Nanobody mutants against an AraC/XylS-type domain

The target is an HTH araC/xylS-type domain-containing protein from Hydrocarboniphaga effusa.

Target sequence: MNRLDGDPGASVAASRRASGTSLRMLEARAFIEAHFTHPITPTRIARHVGLATPLLNREFQRAFGESPRQVLMNCRMRAAHDRLADGTPTTEVALQVGYHSDRTFAADYRKWLSAAQ

Starting nanobody, numbered sequentially like the target: QVQLVESGGGLVQAGDSLRLSCAASGRTDGTVAAGWFRQALGKEREFVAVIFLGSGKTYYTDSVKGRFTISRDNAKNTVYLQMNSLKPEDTAVYYCARYIYEPPGSGSLGRGYDYWGQGTQVTVSS

A model of the two together, with the target as the first chain:
Amino acid sequence: MNRLDGDPGASVAASRRASGTSLRMLEARAFIEAHFTHPITPTRIARHVGLATPLLNREFQRAFGESPRQVLMNCRMRAAHDRLADGTPTTEVALQVGYHSDRTFAADYRKWLSAAQ
Amino acid sequence: QVQLVESGGGLVQAGDSLRLSCAASGRTDGTVAAGWFRQALGKEREFVAVIFLGSGKTYYTDSVKGRFTISRDNAKNTVYLQMNSLKPEDTAVYYCARYIYEPPGSGSLGRGYDYWGQGTQVTVSS
């Protein structure tokens, strides 16, 4: 049993009640929203909830209307937007939200801003 | 630790409205999602509604869409479930839950924990 369960009874109950796809999808999304600054991938997310990656991708899209990658990027861009508004320099923001390339960050952020209009 | 206390349950008639509240106390920073589940007599606990606190996105099980609304009041550390157009099939014990992650310094990726309230009975008579 890994440390994610701080309270073993609660963790086991959540896993058992999440044996259906909807609760595993809720847990997968919570994992993304908690860890979006880290280099998580669909494979890592799938492993967290005990699913094969293709099954995660399919069921996640069905549950939320977005892919795991889309949710991850949106979390990063929302956090980046807030930090830029607070005056944090772009190069620092990119790293803080999990980007390794300033150029890639800037491109994704411009795209995200355009879609928000 | 975290304590969740539901309130607002009771006996109502079909068509009535009811609002459940879930007040949280203790260390709730790091909450990623808060939600409601229900368990009818003789059935497994089922998902009802969730709000993801970062994005503000909400999701509902199909049978309650358009009738139930989840919301939050961050100042009161409270999550609500507004239940409109109640049906006898909504009769259940309603549980609130929070999914909370540790700060990043606790391990390679902070640990997640689920916390549950003790439940509040909602009974809808026909």

All structures and outcomes here are computed rather than measured, so real binding may differ.

1. In the binder's CDR2, L53 has no lasting target contact and S55 hydrogen-bonds to target E33. Is L53V/S55D predicted to weaken or strengthen the association? Result: Strengthens it, and this mutant becomes the baseline. The binder repositions, and D55 forms salt bridges with target R29 and R78, although it lies near the like-charged E33. Since V53 makes no lasting contact either, the salt bridges are the likelier cause, but the replacements are not separated.

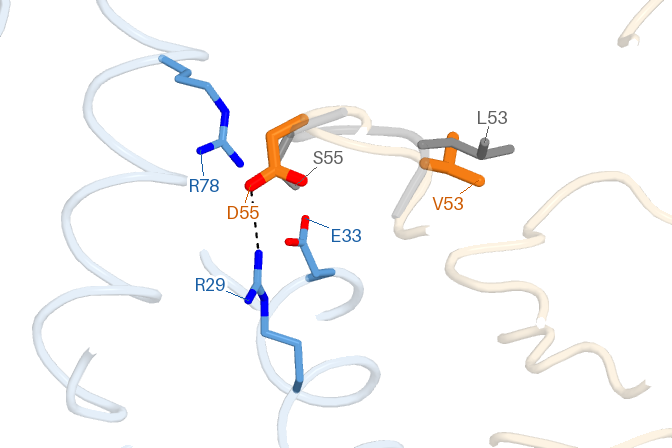
L53V/S55D near target R29, E33 and R78, with old side chains gray, new ones orange and target residues blue. In every panel, a dashed line is a polar contact in that particular model; a bond that most other predictions lack is treated as absent in the text.

2. D114, in the binder's CDR3, only grazes target N2. Does D114L impair predicted binding? Result: No, it improves binding and joins the baseline. L114 brushes target N2, L4 and L23, the binder shifts, and its Y99 settles against target E27. Removing a charge near these leucines and the acidic E27 plausibly helps.

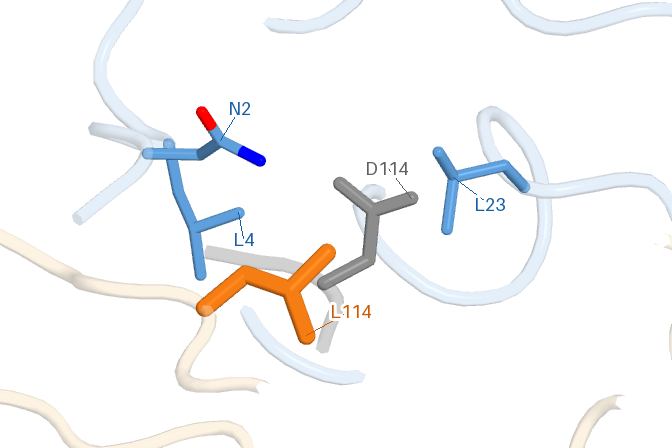
D114L with target N2, L4 and L23.

3. In CDR3, binder L109 rests against target F31, H35 and H38, while binder Y113 skims target L4. Would L109F/Y113L make a better binder in the model? Result: Probably not; it looks worse. F109 reaches further, to target I40 and R44, but L113 has no lasting contact and binder Y99 loses target L26. The larger ring may disturb the neighboring fit, or the tyrosine may have supported the loop.

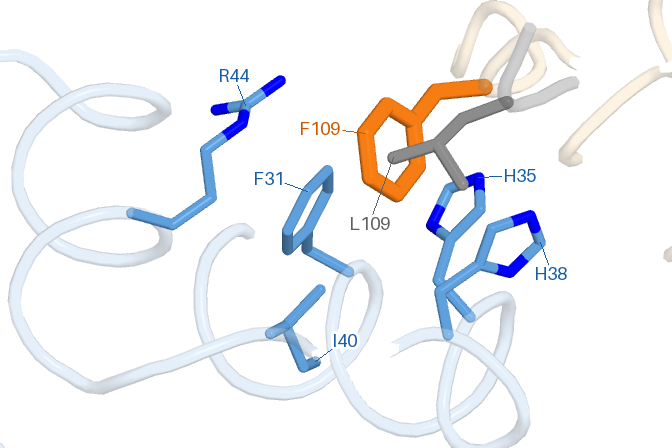
L109F with target F31, H35, H38, I40 and R44.

4. Binder F52, in CDR2, lies against target R29 and F64, and binder Y101, in CDR3, covers target A30, A34 and H35. Is F52H/Y101K expected to weaken or strengthen the association? Result: Weakens it greatly. The model cannot place this mutant with any certainty, so its contacts are unknown. Putting polar and charged groups on largely nonpolar surfaces is a likely cause, though neither replacement can be singled out.

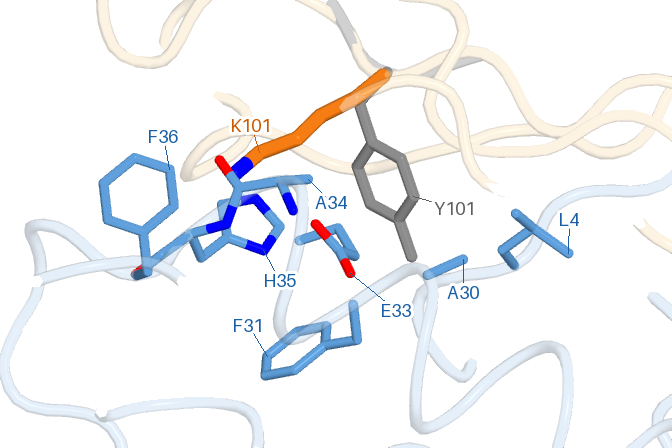
Y101K, overlaid on the baseline's pose, with target A30, F31, A34, H35 and nearby residues.

5. The baseline still has F52 against target R29 and F64. Does F52M impair predicted binding? Result: Yes, binding is impaired. M52 keeps target R29 but trades F64 for E33. A flexible chain may fill this space less firmly than the ring does.

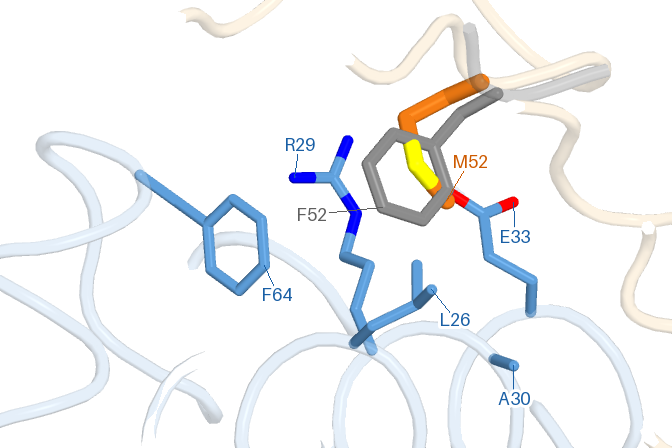
F52M with target L26, R29, A30, E33 and F64.

6. Binder R111, in CDR3, lies against target R3, which is also positive. Would R111D make a better binder in the model? Result: Probably not; it looks worse. D111 forms no salt bridge and has no lasting target contact. The long arginine's packing may be worth more than its repulsion costs.

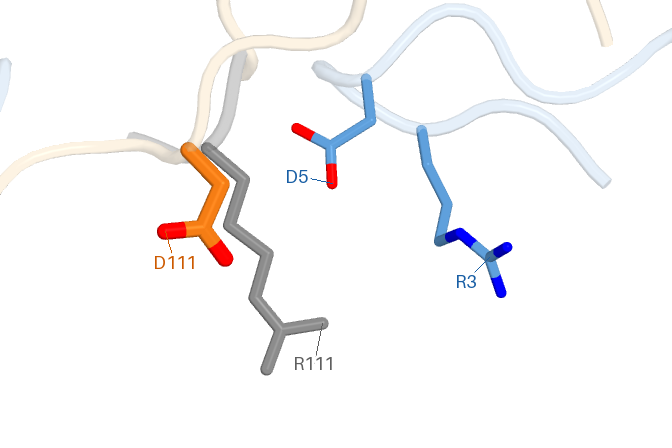
R111D with target R3 and D5.

7. Binder F52 touches target R29 and F64, and binder Y99, in CDR3, sits on target L26, E27 and A30. Is F52I/Y99W predicted to weaken or strengthen the association? Result: Strengthens it, and both replacements enter the baseline. I52 meets target R29 and E33, while W99 lies over L26 and A30, where its broad ring may suit the nonpolar helix face. I52 has the same partners as the unfavorable M52, so the gain may come from isoleucine's stiffer shape, from the tryptophan, or from both.

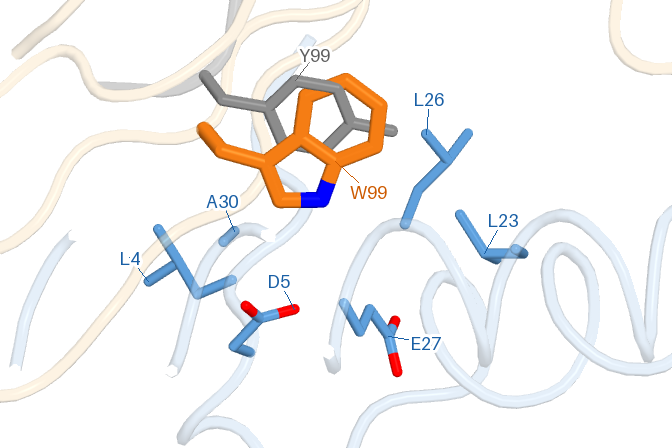
Y99W with target L23, L26, E27, A30 and nearby residues.

8. Binder Y115, at the end of CDR3, makes only glancing contact with target M1. Does Y115I impair predicted binding? Result: No; binding is left about the same, and the baseline stands. I115 has no lasting contact, which suggests that the touch on M1 contributes little.

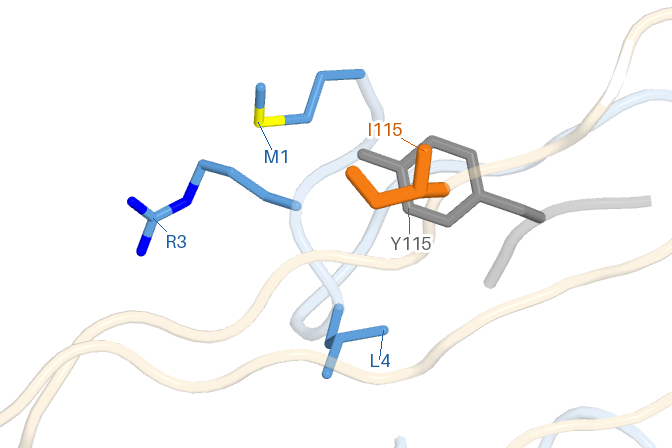
Y115I with target M1, R3 and L4.

9. Binder I52 rests on target R29 and E33, and binder L114 brushes target L4 and L23. Would I52F/L114D, which restores the starting residues there, make a better binder in the model? Result: Probably not; it looks worse. The binder shifts, with F52 against target L26, R29 and F64, and D114 close to target E27. Repulsion between those acids would fit mutant 2, although F52 may share the cost.

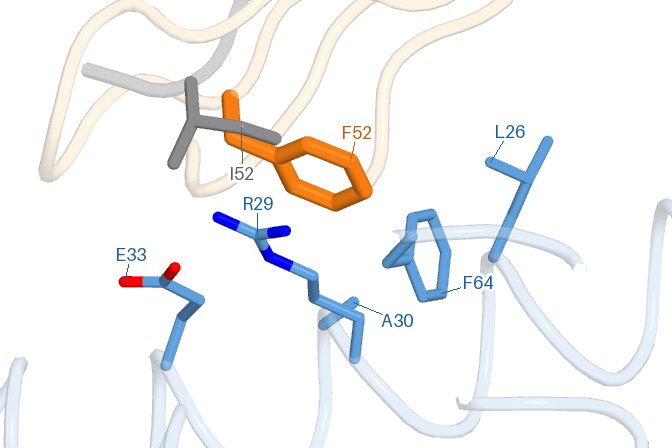
I52F with target L26, R29, A30, E33 and F64.

10. In CDR3, binder G112 grazes target D5 and binder Y115 grazes target M1. Is G112K/Y115D expected to weaken or strengthen the association? Result: Weakens it. K112 forms a salt bridge with target E27 and D115 has no lasting contact, but the binder moves and its G110 loses a backbone hydrogen bond to target H35. The loop may need glycine's flexibility, or may tolerate aspartate at 115 less well than isoleucine.

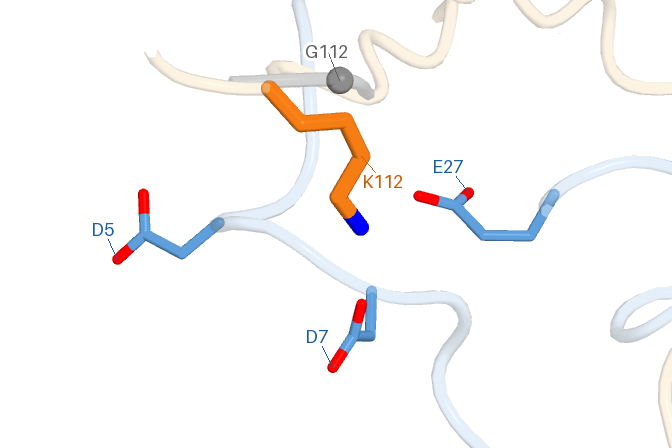
G112K with target D5, D7 and E27.

11. Binder D55 pairs with target R29 and leans on R78, with E33 nearby, while binder W99 covers target L26 and A30. Does D55S/W99L impair predicted binding? Result: Yes, severely. S55 only skims its neighbors, and L99 touches target E27 instead of L26 and A30. The binder moves, and its Y101 gains a hydrogen bond to target H48 while its G110 loses the one to H35. Losing the salt bridge and the large ring together probably explains the drop.

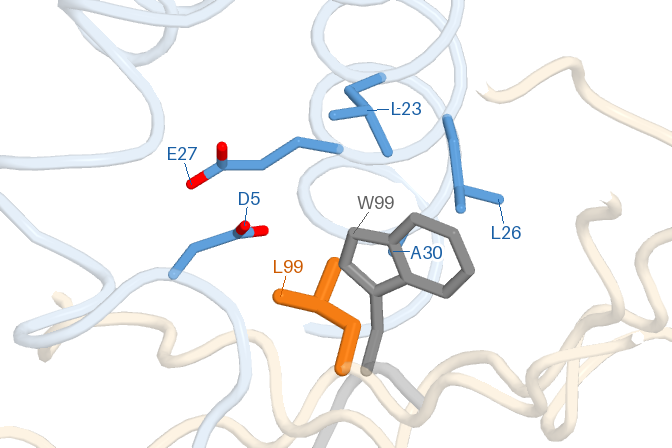
W99L with target D5, L23, L26, E27 and A30.

12. Binder I52 lies against target R29 and E33, beside the salt bridge from binder D55 to R29. Would I52S/D55I make a better binder in the model? Result: Probably not; it looks far worse. S52 hydrogen-bonds to target E33 and I55 rests on R78, but the salt bridge is gone. The site seems to prefer nonpolar bulk at 52 and an acid at 55, and this mutant removes both.

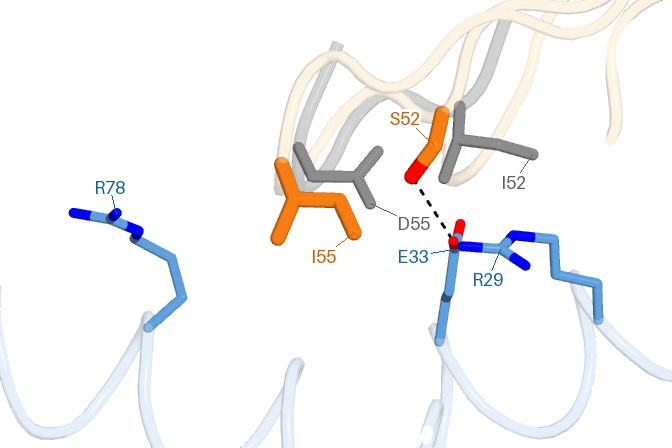
I52S/D55I with target R29, E33 and R78.

13. Binder K57, in CDR2, forms a salt bridge with target E66. Is K57N predicted to weaken or strengthen the association? Result: Does neither to any clear degree, so the baseline stays. N57 has no lasting target contact. E66 sits in a loop, where a charge pair may be exposed to water and worth little.

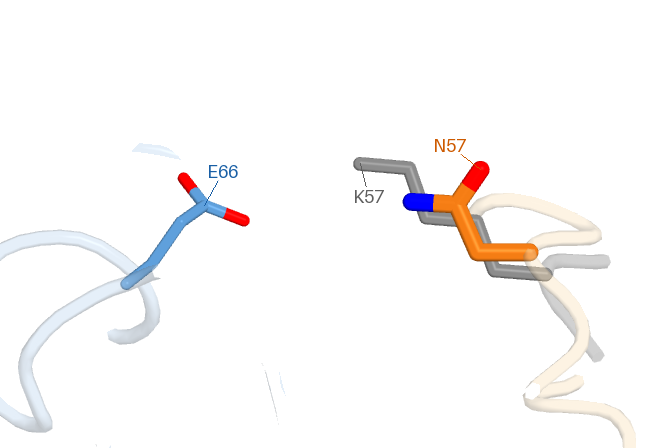
K57N with target E66.

14. Binder G110, in CDR3, hydrogen-bonds through its backbone to target H35. Does G110R impair predicted binding? Result: No; binding is left essentially intact, and the baseline is kept. R110 preserves that bond, lies against target A34 and hydrogen-bonds to its backbone. These additions may just offset the cost of ordering a long side chain.

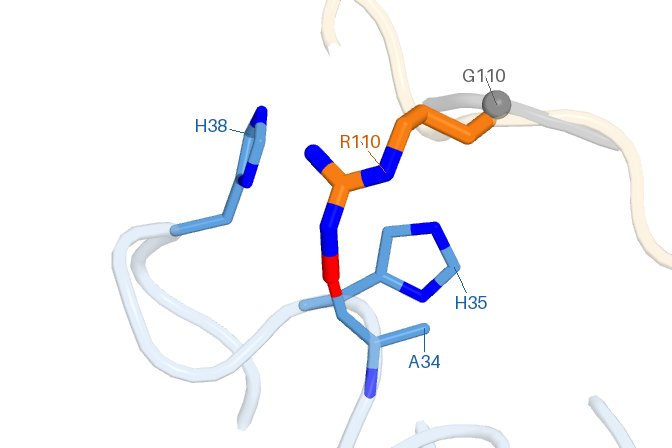
G110R with target A34, H35 and H38.

15. Binder Y101 spans target A30, A34 and H35. Would Y101V make a better binder in the model? Result: Probably not; it looks worse. V101 keeps only A34, and the binder shifts. Valine is nonpolar but apparently too short to cover this stretch of helix.

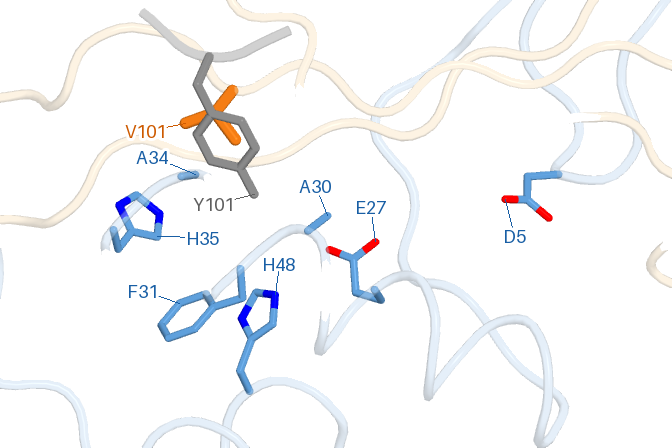
Y101V with target A30, A34, H35 and nearby residues.

16. Binder V32, in CDR1, nestles against target A30, E33 and A34, and binder I52 touches target R29 and E33. Is V32L/I52F expected to weaken or strengthen the association? Result: Weakens it. L32 keeps the same partners, F52 meets target L26, R29 and F64, and binder Y59, W99 and Y101 all gain contacts, so the contacts do not explain the loss. Leucine may crowd the helix, or, as mutant 9 also allows, isoleucine may fit better at 52.

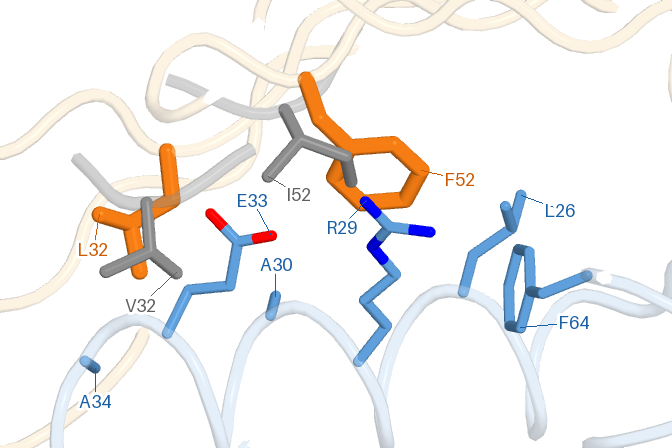
V32L/I52F with target L26, R29, A30, E33, A34 and F64.

The best design overall is mutant 7, which carries F52I/L53V/S55D/Y99W/D114L. It is predicted to bind far better than the start, and the model is confident of its interface.

Final sequence: QVQLVESGGGLVQAGDSLRLSCAASGRTDGTVAAGWFRQALGKEREFVAVIIVGDGKTYYTDSVKGRFTISRDNAKNTVYLQMNSLKPEDTAVYYCARWIYEPPGSGSLGRGYLYWGQGTQVTVSS

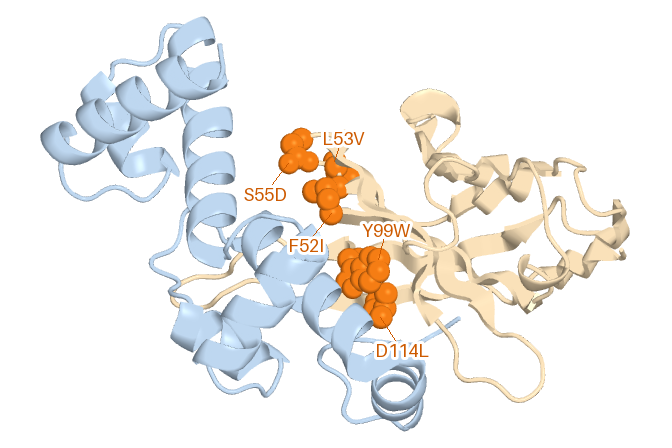
The final complex, with the target pale blue, the binder pale orange and side chains that differ from the start as orange spheres.

The predictions favor a binder that covers the target's helix from L26 to H35 with nonpolar side chains and offers an acid to R29 and R78. On the binder, that means a large aromatic at 99 over target L26 and A30, tyrosine at 101 over A30, A34 and H35, and isoleucine at 52 beside aspartate at 55. Of these, only 101 is supported by a single replacement; the others rest on paired changes. Binder V32 and L109 appear adequately sized, framework F37 and F47 join V50 around target L26, Y59 hydrogen-bonds to target R29, and the backbone at 110 bonds to target H35.

At the binder's edges, the predictions favor leucine over aspartate at 114 and arginine over aspartate at 111, while asparagine at 57, arginine at 110 and isoleucine at 115 make little difference. They disfavor methionine at 52, and mutants that put polar or small residues at 52, 99 or 101 or give up the acid at 55. Extra contacts, even a new salt bridge, do not by themselves improve predicted binding.